# Design Review: A 69-Residue Minibinder Against an Enterobacterial LuxR-Type Regulator

## The starting design and how it sat

The target was a LuxR C-terminal-related transcriptional regulator from Enterobacteriaceae, possibly one domain of the full protein. Proteins of this family typically bind DNA through a helix-turn-helix near the C-terminus.

Target sequence: MRKPQASLYEIPFSSEDIKRYTDGERFLMNVIFLSDNYYLCVGTSRARFNVTFVEGMKEVDTLCDLPSSSTCVVAIEHNVLRNEAIKHLKKRGCRYIVLLNEIEQGCYVKINGTVYSSLHFNIKRLRRLLHFLHSLKQSHFTRREYDVLKLSHLENNKIARALQLSEKTTSTYRVKIQEKLNMRAKNMLAMHRIKSVIVDQRFESGSG

Starting binder sequence: MKVLAIIEVDDPDFGGAFFLIAQDEDGKLRIASTRPNPGILENPLELVPPSAFRELTKDDIEFLSEPLS

Computed backbone of the complex, before any changes:
Amino acid sequence: MRKPQASLYEIPFSSEDIKRYTDGERFLMNVIFLSDNYYLCVGTSRARFNVTFVEGMKEVDTLCDLPSSSTCVVAIEHNVLRNEAIKHLKKRGCRYIVLLNEIEQGCYVKINGTVYSSLHFNIKRLRRLLHFLHSLKQSHFTRREYDVLKLSHLENNKIARALQLSEKTTSTYRVKIQEKLNMRAKNMLAMHRIKSVIVDQRFESGSG
Amino acid sequence: MKVLAIIEVDDPDFGGAFFLIAQDEDGKLRIASTRPNPGILENPLELVPPSAFRELTKDDIEFLSEPLS
Repeated sequence: MRKPQASLYEIPFSSEDIKRYTDGERFLMNVIFLSDNYYLCVGTSRARFNVTFVEGMKEVDTLCDLPSSSTCVVAIEHNVLRNEAIKHLKKRGCRYIVLLNEIEQGCYVKINGTVYSSLHFNIKRLRRLLHFLHSLKQSHFTRREYDVLKLSHLENNKIARALQLSEKTTSTYRVKIQEKLNMRAKNMLAMHRIKSVIVDQRFESGSG
Repeated sequence: MKVLAIIEVDDPDFGGAFFLIAQDEDGKLRIASTRPNPGILENPLELVPPSAFRELTKDDIEFLSEPLS
């Protein structure tokens, strides 16, 4: 078990500093929780998030006006709405996390600067994670892993043929991808959905 | 902008991070984070530019001030 340490400077906060900020001179971190799941929105509203129920593109389009200092949690299941929301947030330079049903509870992964975690989250743990978005260690896919992921909607033999790999080798790459992503479900539908979030967004945004 | 503190946090769930507390030209406190140790640089702002800082909040202070576990 490890403890926080100051590496160069003393911790700057005294009891008076804490009191000044806690007495309303500063507000809580403005976290905007975006979801198209009504019940999740209701449950999350009780947890001091600024919750926006996303019914369609109208709500997503309002993200283009957010201050770059905003922090957003994207818990949108609809692929098109989610991808457009992420596009806006990247363009604004907002801090954000994407919650996916396909990622195992308690797990996260950072790919190309974007943090993905589970839609099955603990509120307290999620709020802690939000402090680490920028500093989390980034995972990466090798070229072959990425090539397999791009074709993950296809059957294994078709992926193998397209990439000139054996089916055994292709299966090994699929397992490595699923492990790097901490996937809860490993079926073709889950792979296709996570591909649409991670791969399609990367090519369209061009972000590294 | 003037860096006032660099605080290392080694979270059991999320790993190590360095949090920078700085004061802007208006005297307001700002915060940023990074994984590499910015304290090894003569000017930590070379690693973590002013654009990466945001306004320090009550949540940040409570987070950084929590008792060690």

Every structure and ranking below was computed rather than measured, so real experiments could disagree, and whether any of these designs binds is unknown.

The starting binder was modelled against two neighboring parts of the target. Its strands 1 and 2 faced a target helix running from R125 to S135. There, binder F14, F19 and F63 gathered around target F132, while binder D11 and D13 formed salt bridges with target R128 and R125. The binder's second helix and the loop before it lay along target residues I18 to M29. Binder I61 packed on I18 and Y21, D59 paired with R127, and E55 paired with R26. This target surface is rich in arginine but has greasy and aromatic patches between the charges.

## The start of helix 2

The first design carried K58→R, at the start of binder helix 2, and S69→N, at the binder's last residue. Its predicted affinity was higher than the starting design's, so it became the baseline. K58 had packed on target T22, whereas R58 packed on L28 in the nearby loop. Position 69 had no lasting contact in either version. Arginine keeps lysine's positive charge and has a larger head group, which may have helped it reach L28, but the two mutations were not tested apart.

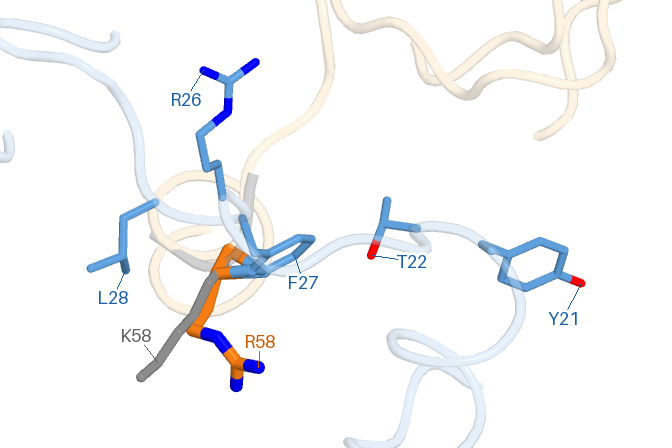
K58→R on the binder, with the old side chain in gray, the new one in orange and target residues Y21, T22, R26, F27 and L28 in blue. Only one of the repeated predictions is pictured each time, with dashes for its possible hydrogen bonds; only those that persist from model to model count as bonds in the text.

## The aromatic cluster around F132

The next design combined F14→M, F19→M and F63→Y, all within the cluster facing target F132. It ranked far lower than the baseline, which stayed in place. In the baseline, F14 packed on Y108, R125, R128, L129 and F132, while F19 and F63 both packed on H131 and F132. With all three mutated, the model no longer gave a dependable placement, so there were no new contacts to compare. Methionine is greasy but has no ring, and tyrosine adds a polar hydroxyl. Either change could have weakened the cluster, and the design does not show which mattered.

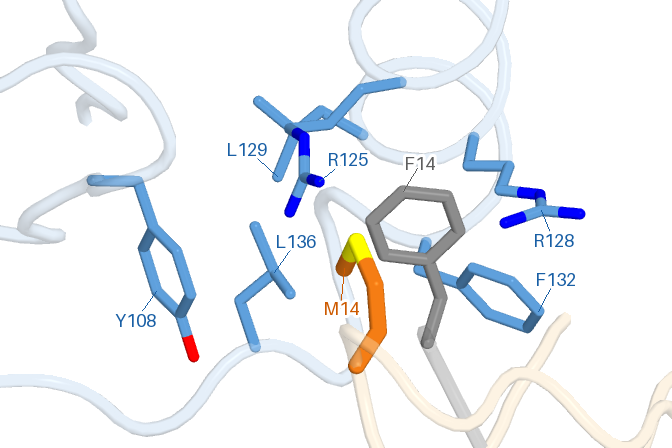
F14→M on the binder, with target residues Y108, R125, R128, L129, F132 and L136.

## Helix 1 and the acidic loop

G39→E, in binder helix 1, was tested alone. It was predicted to boost binding by a large margin and became the new baseline. G39 had only grazed target L8, and E39 made no lasting contact with the target at all. The binder did settle into a shifted pose, in which the backbone of D13 gained a hydrogen bond to target Y108. The benefit was therefore probably indirect. Glycine is flexible and glutamate is more at home in a helix, so a steadier helix 1 is one possible reason, though the contacts cannot confirm it.

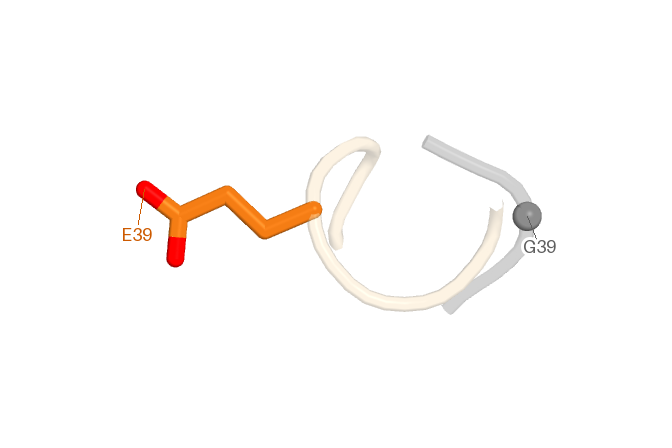
G39→E in binder helix 1, with the old binder laid onto the new pose and no target residue close enough to be drawn.

D13→N and S33→W were then tried together, the first in the loop after strand 1 and the second on strand 3. Predicted affinity was far lower, and the baseline was kept. D13 had paired with R125 through its negative charge, which asparagine lacks. S33 had sat lightly against H131 and H134, where tryptophan is far bulkier. The model found no reliable pose for the pair, so the loss cannot be assigned to either mutation.

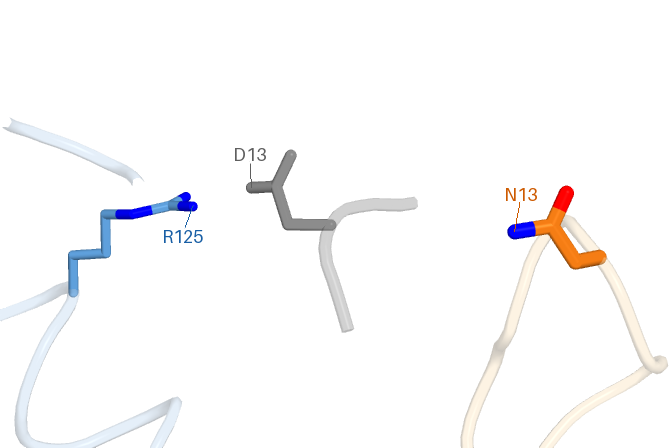
D13→N on the binder, with the variant laid onto the earlier design's pose and target residue R125 shown.

## The R127 side and the strand 1 edge

The following design paired R35→E, in the loop after strand 3, with D59→E, in helix 2. It ranked level with the baseline, which was not replaced. R35 had packed on target S135, and E35 only skimmed H134 and S135. E59 kept the salt bridge with R127, packed on L28 and H131, and placed a side-chain hydrogen bond on the backbone of M29. Glutamate has the same charge as aspartate on a longer side chain, which may explain the wider reach. Those added contacts brought no overall gain in this pairing.

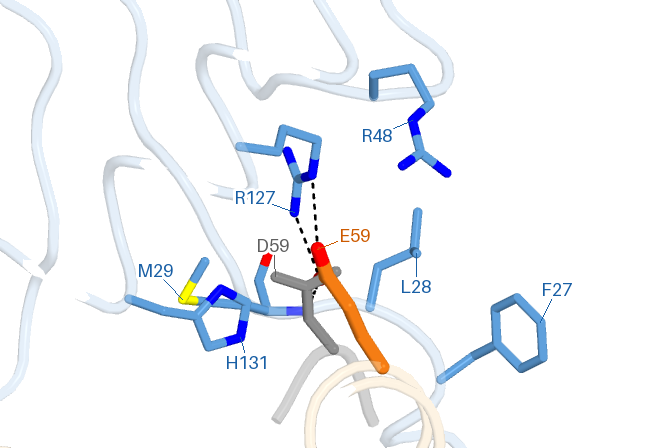
D59→E in binder helix 2, with target residues F27, L28, M29, R48, R127 and H131.

E8→K, on strand 1, and N43→R, in a loop, came next. The predicted affinity hardly moved, and the baseline stayed. E8 had packed on target Y9, a contact K8 did not keep, while position 43 touched nothing lasting before or after. Elsewhere, the side chain of R58 gained a hydrogen bond to the backbone of T22. Strand 1's contact with Y9 may therefore matter little, although a small loss could have been masked by that gain.

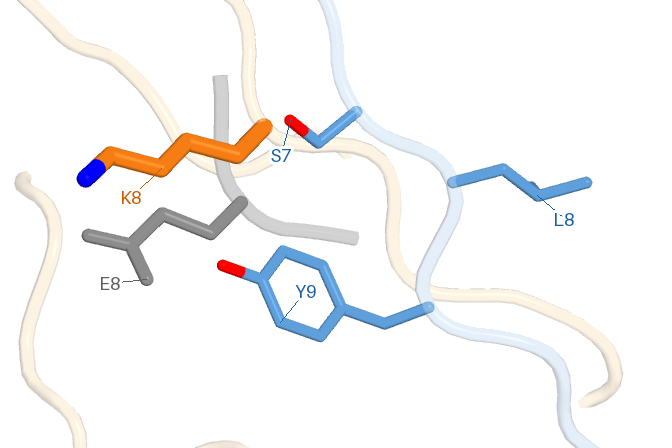
E8→K on binder strand 1, with target residues S7, L8 and Y9.

Three mutations followed together: E42→L in helix 1, R54→Y in the loop before helix 2, and F63→D in helix 2. This design also came out about even with the baseline, which carried on unchanged. L42 made slight contact with P4. R54 had packed on R95 despite the matching positive charges, whereas Y54 packed on R95 and H131 and hydrogen-bonded to H131. D63 gave up F63's packing on R128, H131 and F132 but formed salt bridges with R48 and R127. The pose shifted, and D59 lost its own salt bridge with R127. An acidic residue suits nearby arginines, so new charge pairing may have offset the lost aromatic packing, but Y54 could have contributed too.

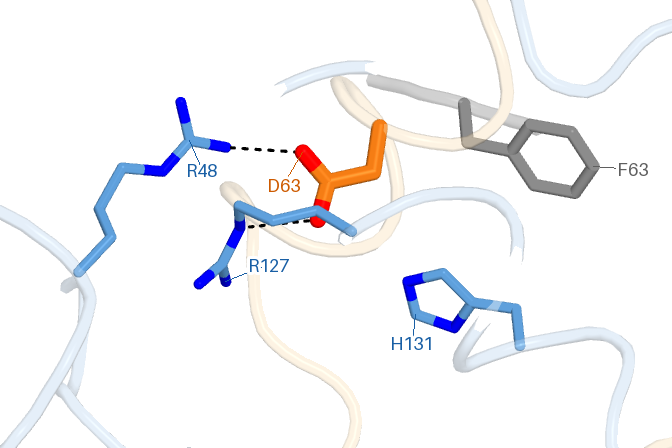
F63→D in binder helix 2, with the old binder laid onto the new pose and target residues R48, R127 and H131 shown.

## F14, F63 and their neighbors

F14→I, R58→I and D60→S were combined in the next design. It was predicted to diminish binding severely, leaving the baseline in place. I14 still packed on R128, L129 and F132 but lost its packing on Y108 and R125. I58 packed on F27, yet it had no positive charge. S60 lost D60's hydrogen bond to H131. Isoleucine is smaller than phenylalanine and has no ring, which fits the reduced contact at position 14, but three changes at once leave the main cause open.

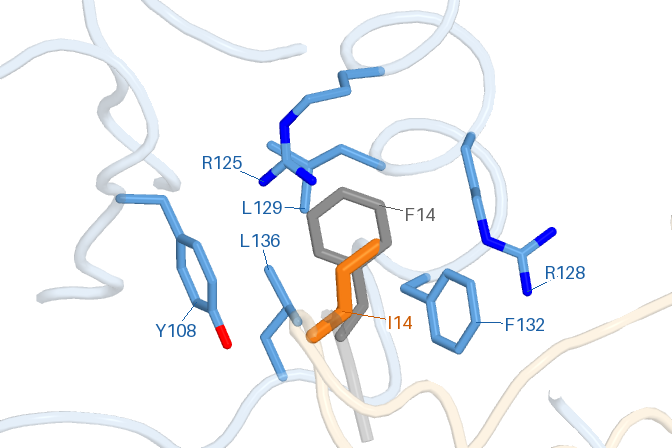
F14→I on binder strand 2, with target residues Y108, R125, R128, L129, F132 and L136.

R35→E was then tested alone. It ranked lower than the baseline, by a clear but not drastic margin, and was not adopted. Both R35 and E35 packed on S135, and the one listed loss was elsewhere, where I61 no longer packed on T22. The contacts at position 35 do not explain the drop. Since the same mutation had broken even alongside D59→E, the longer acid at 59 may have compensated for it.

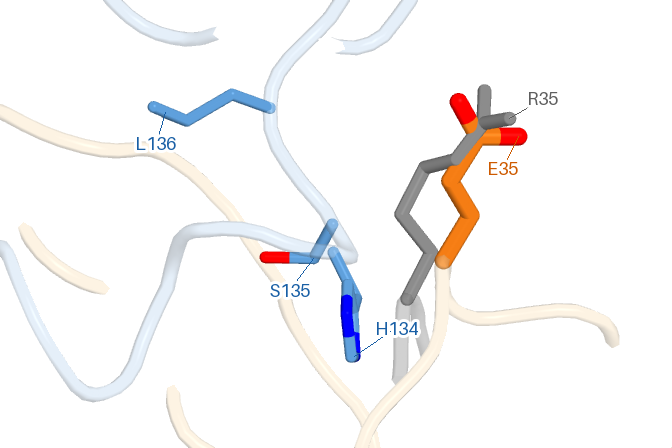
R35→E in the loop after binder strand 3, with target residues H134, S135 and L136.

F63→W, also a single mutation, ranked far below the baseline, which was retained. W63 still packed on H131 and F132 but lost contact with R128, and the whole binder shifted. Tryptophan is aromatic too, so the ring alone was not enough. Its larger size may have been hard to fit here.

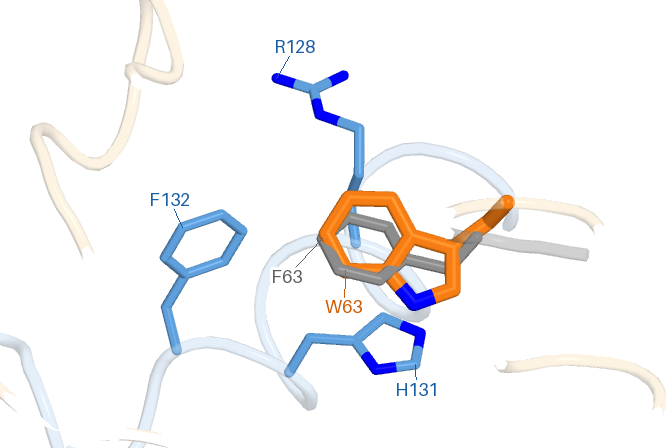
F63→W in binder helix 2, with target residues R128, H131 and F132.

I7→V, on strand 1, and F63→V were tested as a pair. Predicted affinity was lower, and the baseline held. V7 touched the target about as lightly as I7 had, moving from S7 and L8 to L8 and P12. V63 kept contact with H131 and F132 but not R128. Valine is smaller than phenylalanine and has no ring, a plausible reason for weaker packing, though I7→V was never separated from it.

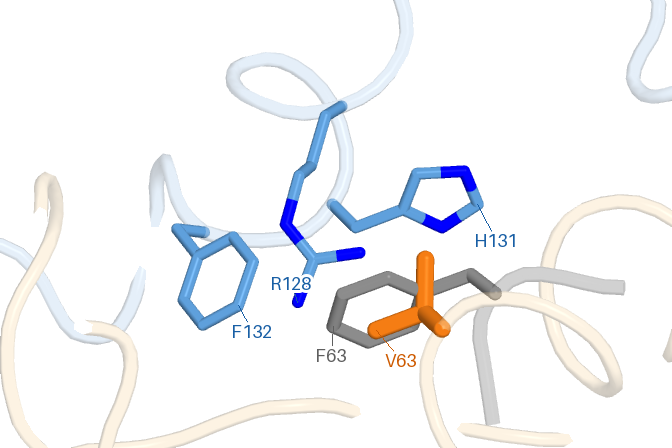
F63→V in binder helix 2, with target residues R128, H131 and F132.

F53→Y, in the loop before helix 2, left predicted binding essentially unchanged and was not carried forward. Neither F53 nor Y53 had a lasting contact with the target. R58 gained packing on T22 and I61 on F13, without a visible benefit in the ranking. An added hydroxyl away from the interface would be expected to have little direct effect.

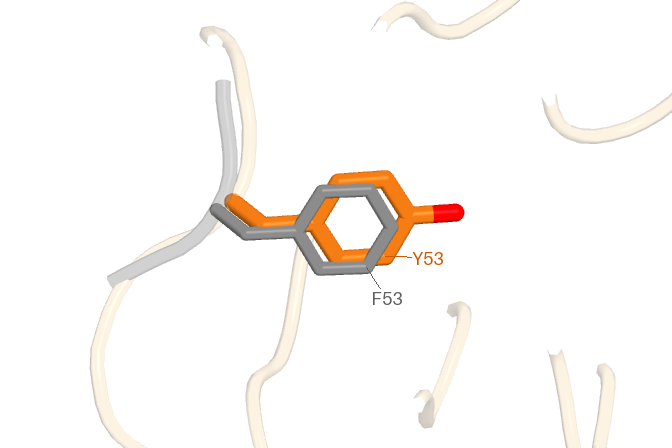
F53→Y in the loop before binder helix 2, with no target residue close enough to be drawn.

The next design joined F14→I and F63→Y with L29→R, on strand 3. It was ranked far lower, and the baseline was kept. L29 had packed on target Y21, and arginine there replaces a greasy side chain with a charged one. The predicted placement became too uncertain to show which contacts survived, so the three effects cannot be separated.

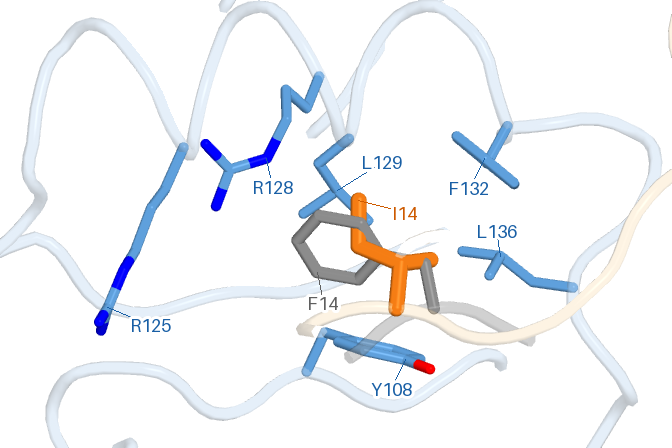
F14→I on binder strand 2, in the design that also carried L29→R and F63→Y, with target residues Y108, R125, R128, L129, F132 and L136.

F14→D tested position 14 alone. The predicted loss of affinity was large, and the baseline stood. No trustworthy pose emerged. Aspartate could in principle attract R125 and R128, but it is small and charged and cannot replace phenylalanine's packing on L129 and F132. That lost packing is the likeliest reason for the drop.

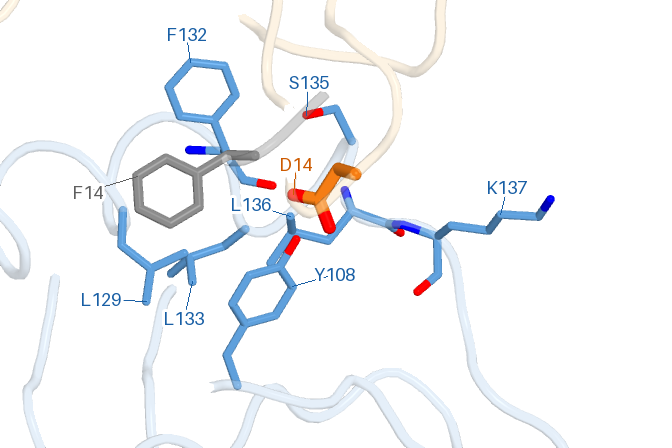
F14→D on binder strand 2, with the variant laid onto the earlier design's pose and target residues Y108, L129, F132, L133, S135, L136 and K137 shown.

## Strand 3 and the end of the target helix

S33→N was added to the earlier pair R35→E and D59→E. The resulting design ranked higher than the baseline and replaced it. S33 had barely met the target. N33 packed on H131, F132 and H134, and its side chain hydrogen-bonded to S135 and to the backbone of H134 and S135. E59 again kept its salt bridge with R127. Because the other two mutations had broken even without S33→N, the improvement points to N33, whose polar amide suits this hydrogen-bonding end of the helix.

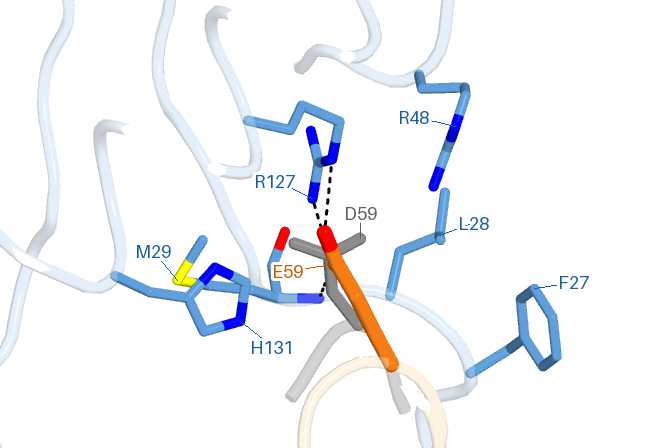
D59→E in binder helix 2, in the design that also carried S33→N and R35→E, with target residues F27, L28, M29, R48, R127 and H131.

N33→Y was tested alone on the new baseline. It was predicted to diminish binding greatly, so N33 stayed. The model offered no firm pose, and none of asparagine's contacts could be traced. Tyrosine is polar at its tip but much larger, and its bulk may not have fitted.

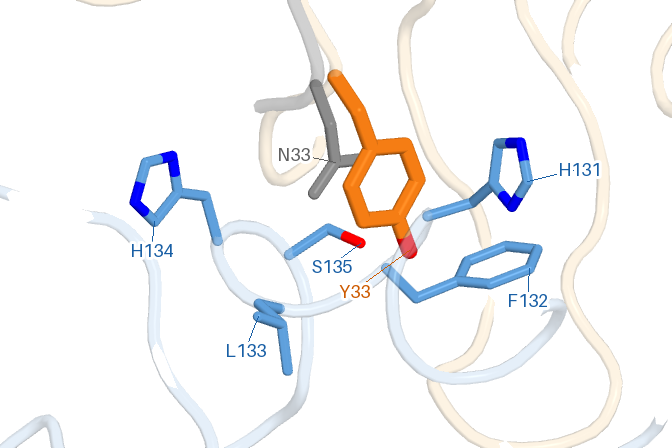
N33→Y on binder strand 3, with the variant laid onto the earlier design's pose and target residues H131, F132, L133, H134 and S135 shown.

D11→Y, on strand 1, was combined with N33→L. This design ranked far lower, and the baseline remained. D11 had formed a salt bridge with R128 and packed on F132, and tyrosine lacks the negative charge. Leucine's side chain cannot make the hydrogen bonds of asparagine. Either loss could have been enough, and with no dependable pose the two cannot be told apart.

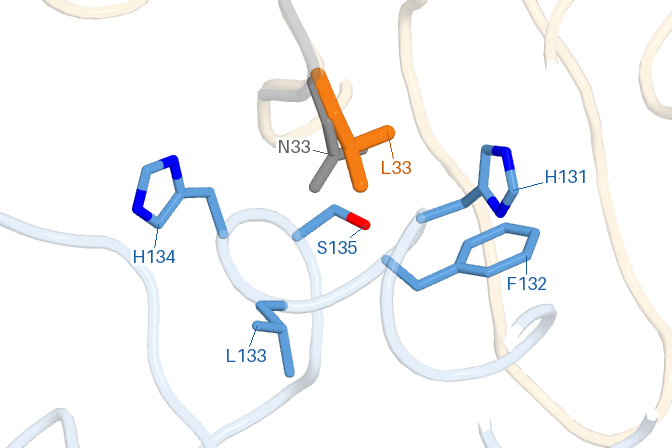
N33→L on binder strand 3, with the variant laid onto the earlier design's pose and target residues H131, F132, L133, H134 and S135 shown.

## The best design overall

The highest-ranked design was the one that introduced S33→N, R35→E and D59→E on top of K58→R, S69→N and G39→E. Its predicted affinity was far higher than the starting design's.

Final binder sequence: MKVLAIIEVDDPDFGGAFFLIAQDEDGKLRIANTEPNPEILENPLELVPPSAFRELTREDIEFLSEPLN

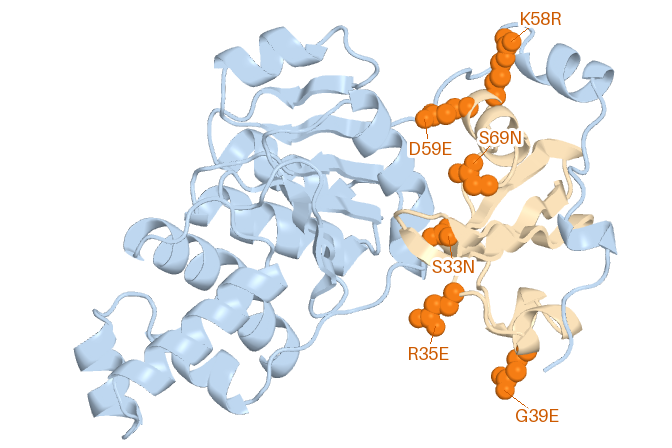
The whole final complex, with the target in pale blue, the binder in pale orange and the side chains that differ from the start shown as orange spheres.

## What this target wants from a binder

The predictions favor a large, flat, greasy side chain at binder position 14, facing target Y108, L129 and F132. Phenylalanine filled that role. Aspartate failed there alone, and isoleucine and methionine appeared only in combinations that ranked far lower. Position 63 also favored phenylalanine, against R128, H131 and F132. Tryptophan was much worse on its own, and valine was worse alongside I7→V. Aspartate broke even within a triple mutant, so an acid that reaches R48 and R127 may be a workable alternative.

Position 33 favored a compact polar side chain. Asparagine could hydrogen-bond near H134 and S135, while tyrosine was far worse alone, and tryptophan and leucine sat in designs that fell sharply.

Around the target's arginines, the predictions favor keeping acids: D11 near R128, D13 near R125, and D or E at 59 near R127. The evidence for D11 and D13 is weaker, because each was replaced only together with a change at position 33. Arginine at 58 and glutamate at 39 belong to the best design, the latter with strong support but no direct contact to explain it. R35→E is best treated with caution, since it ranked lower alone and was carried forward only with partners.

Overall, the predictions favor protecting the aromatic packing around F132, matching arginines with acids, and using small polar groups at the end of the helix. They advise against oversized rings at positions 33 and 63, and against putting a charge in place of F14.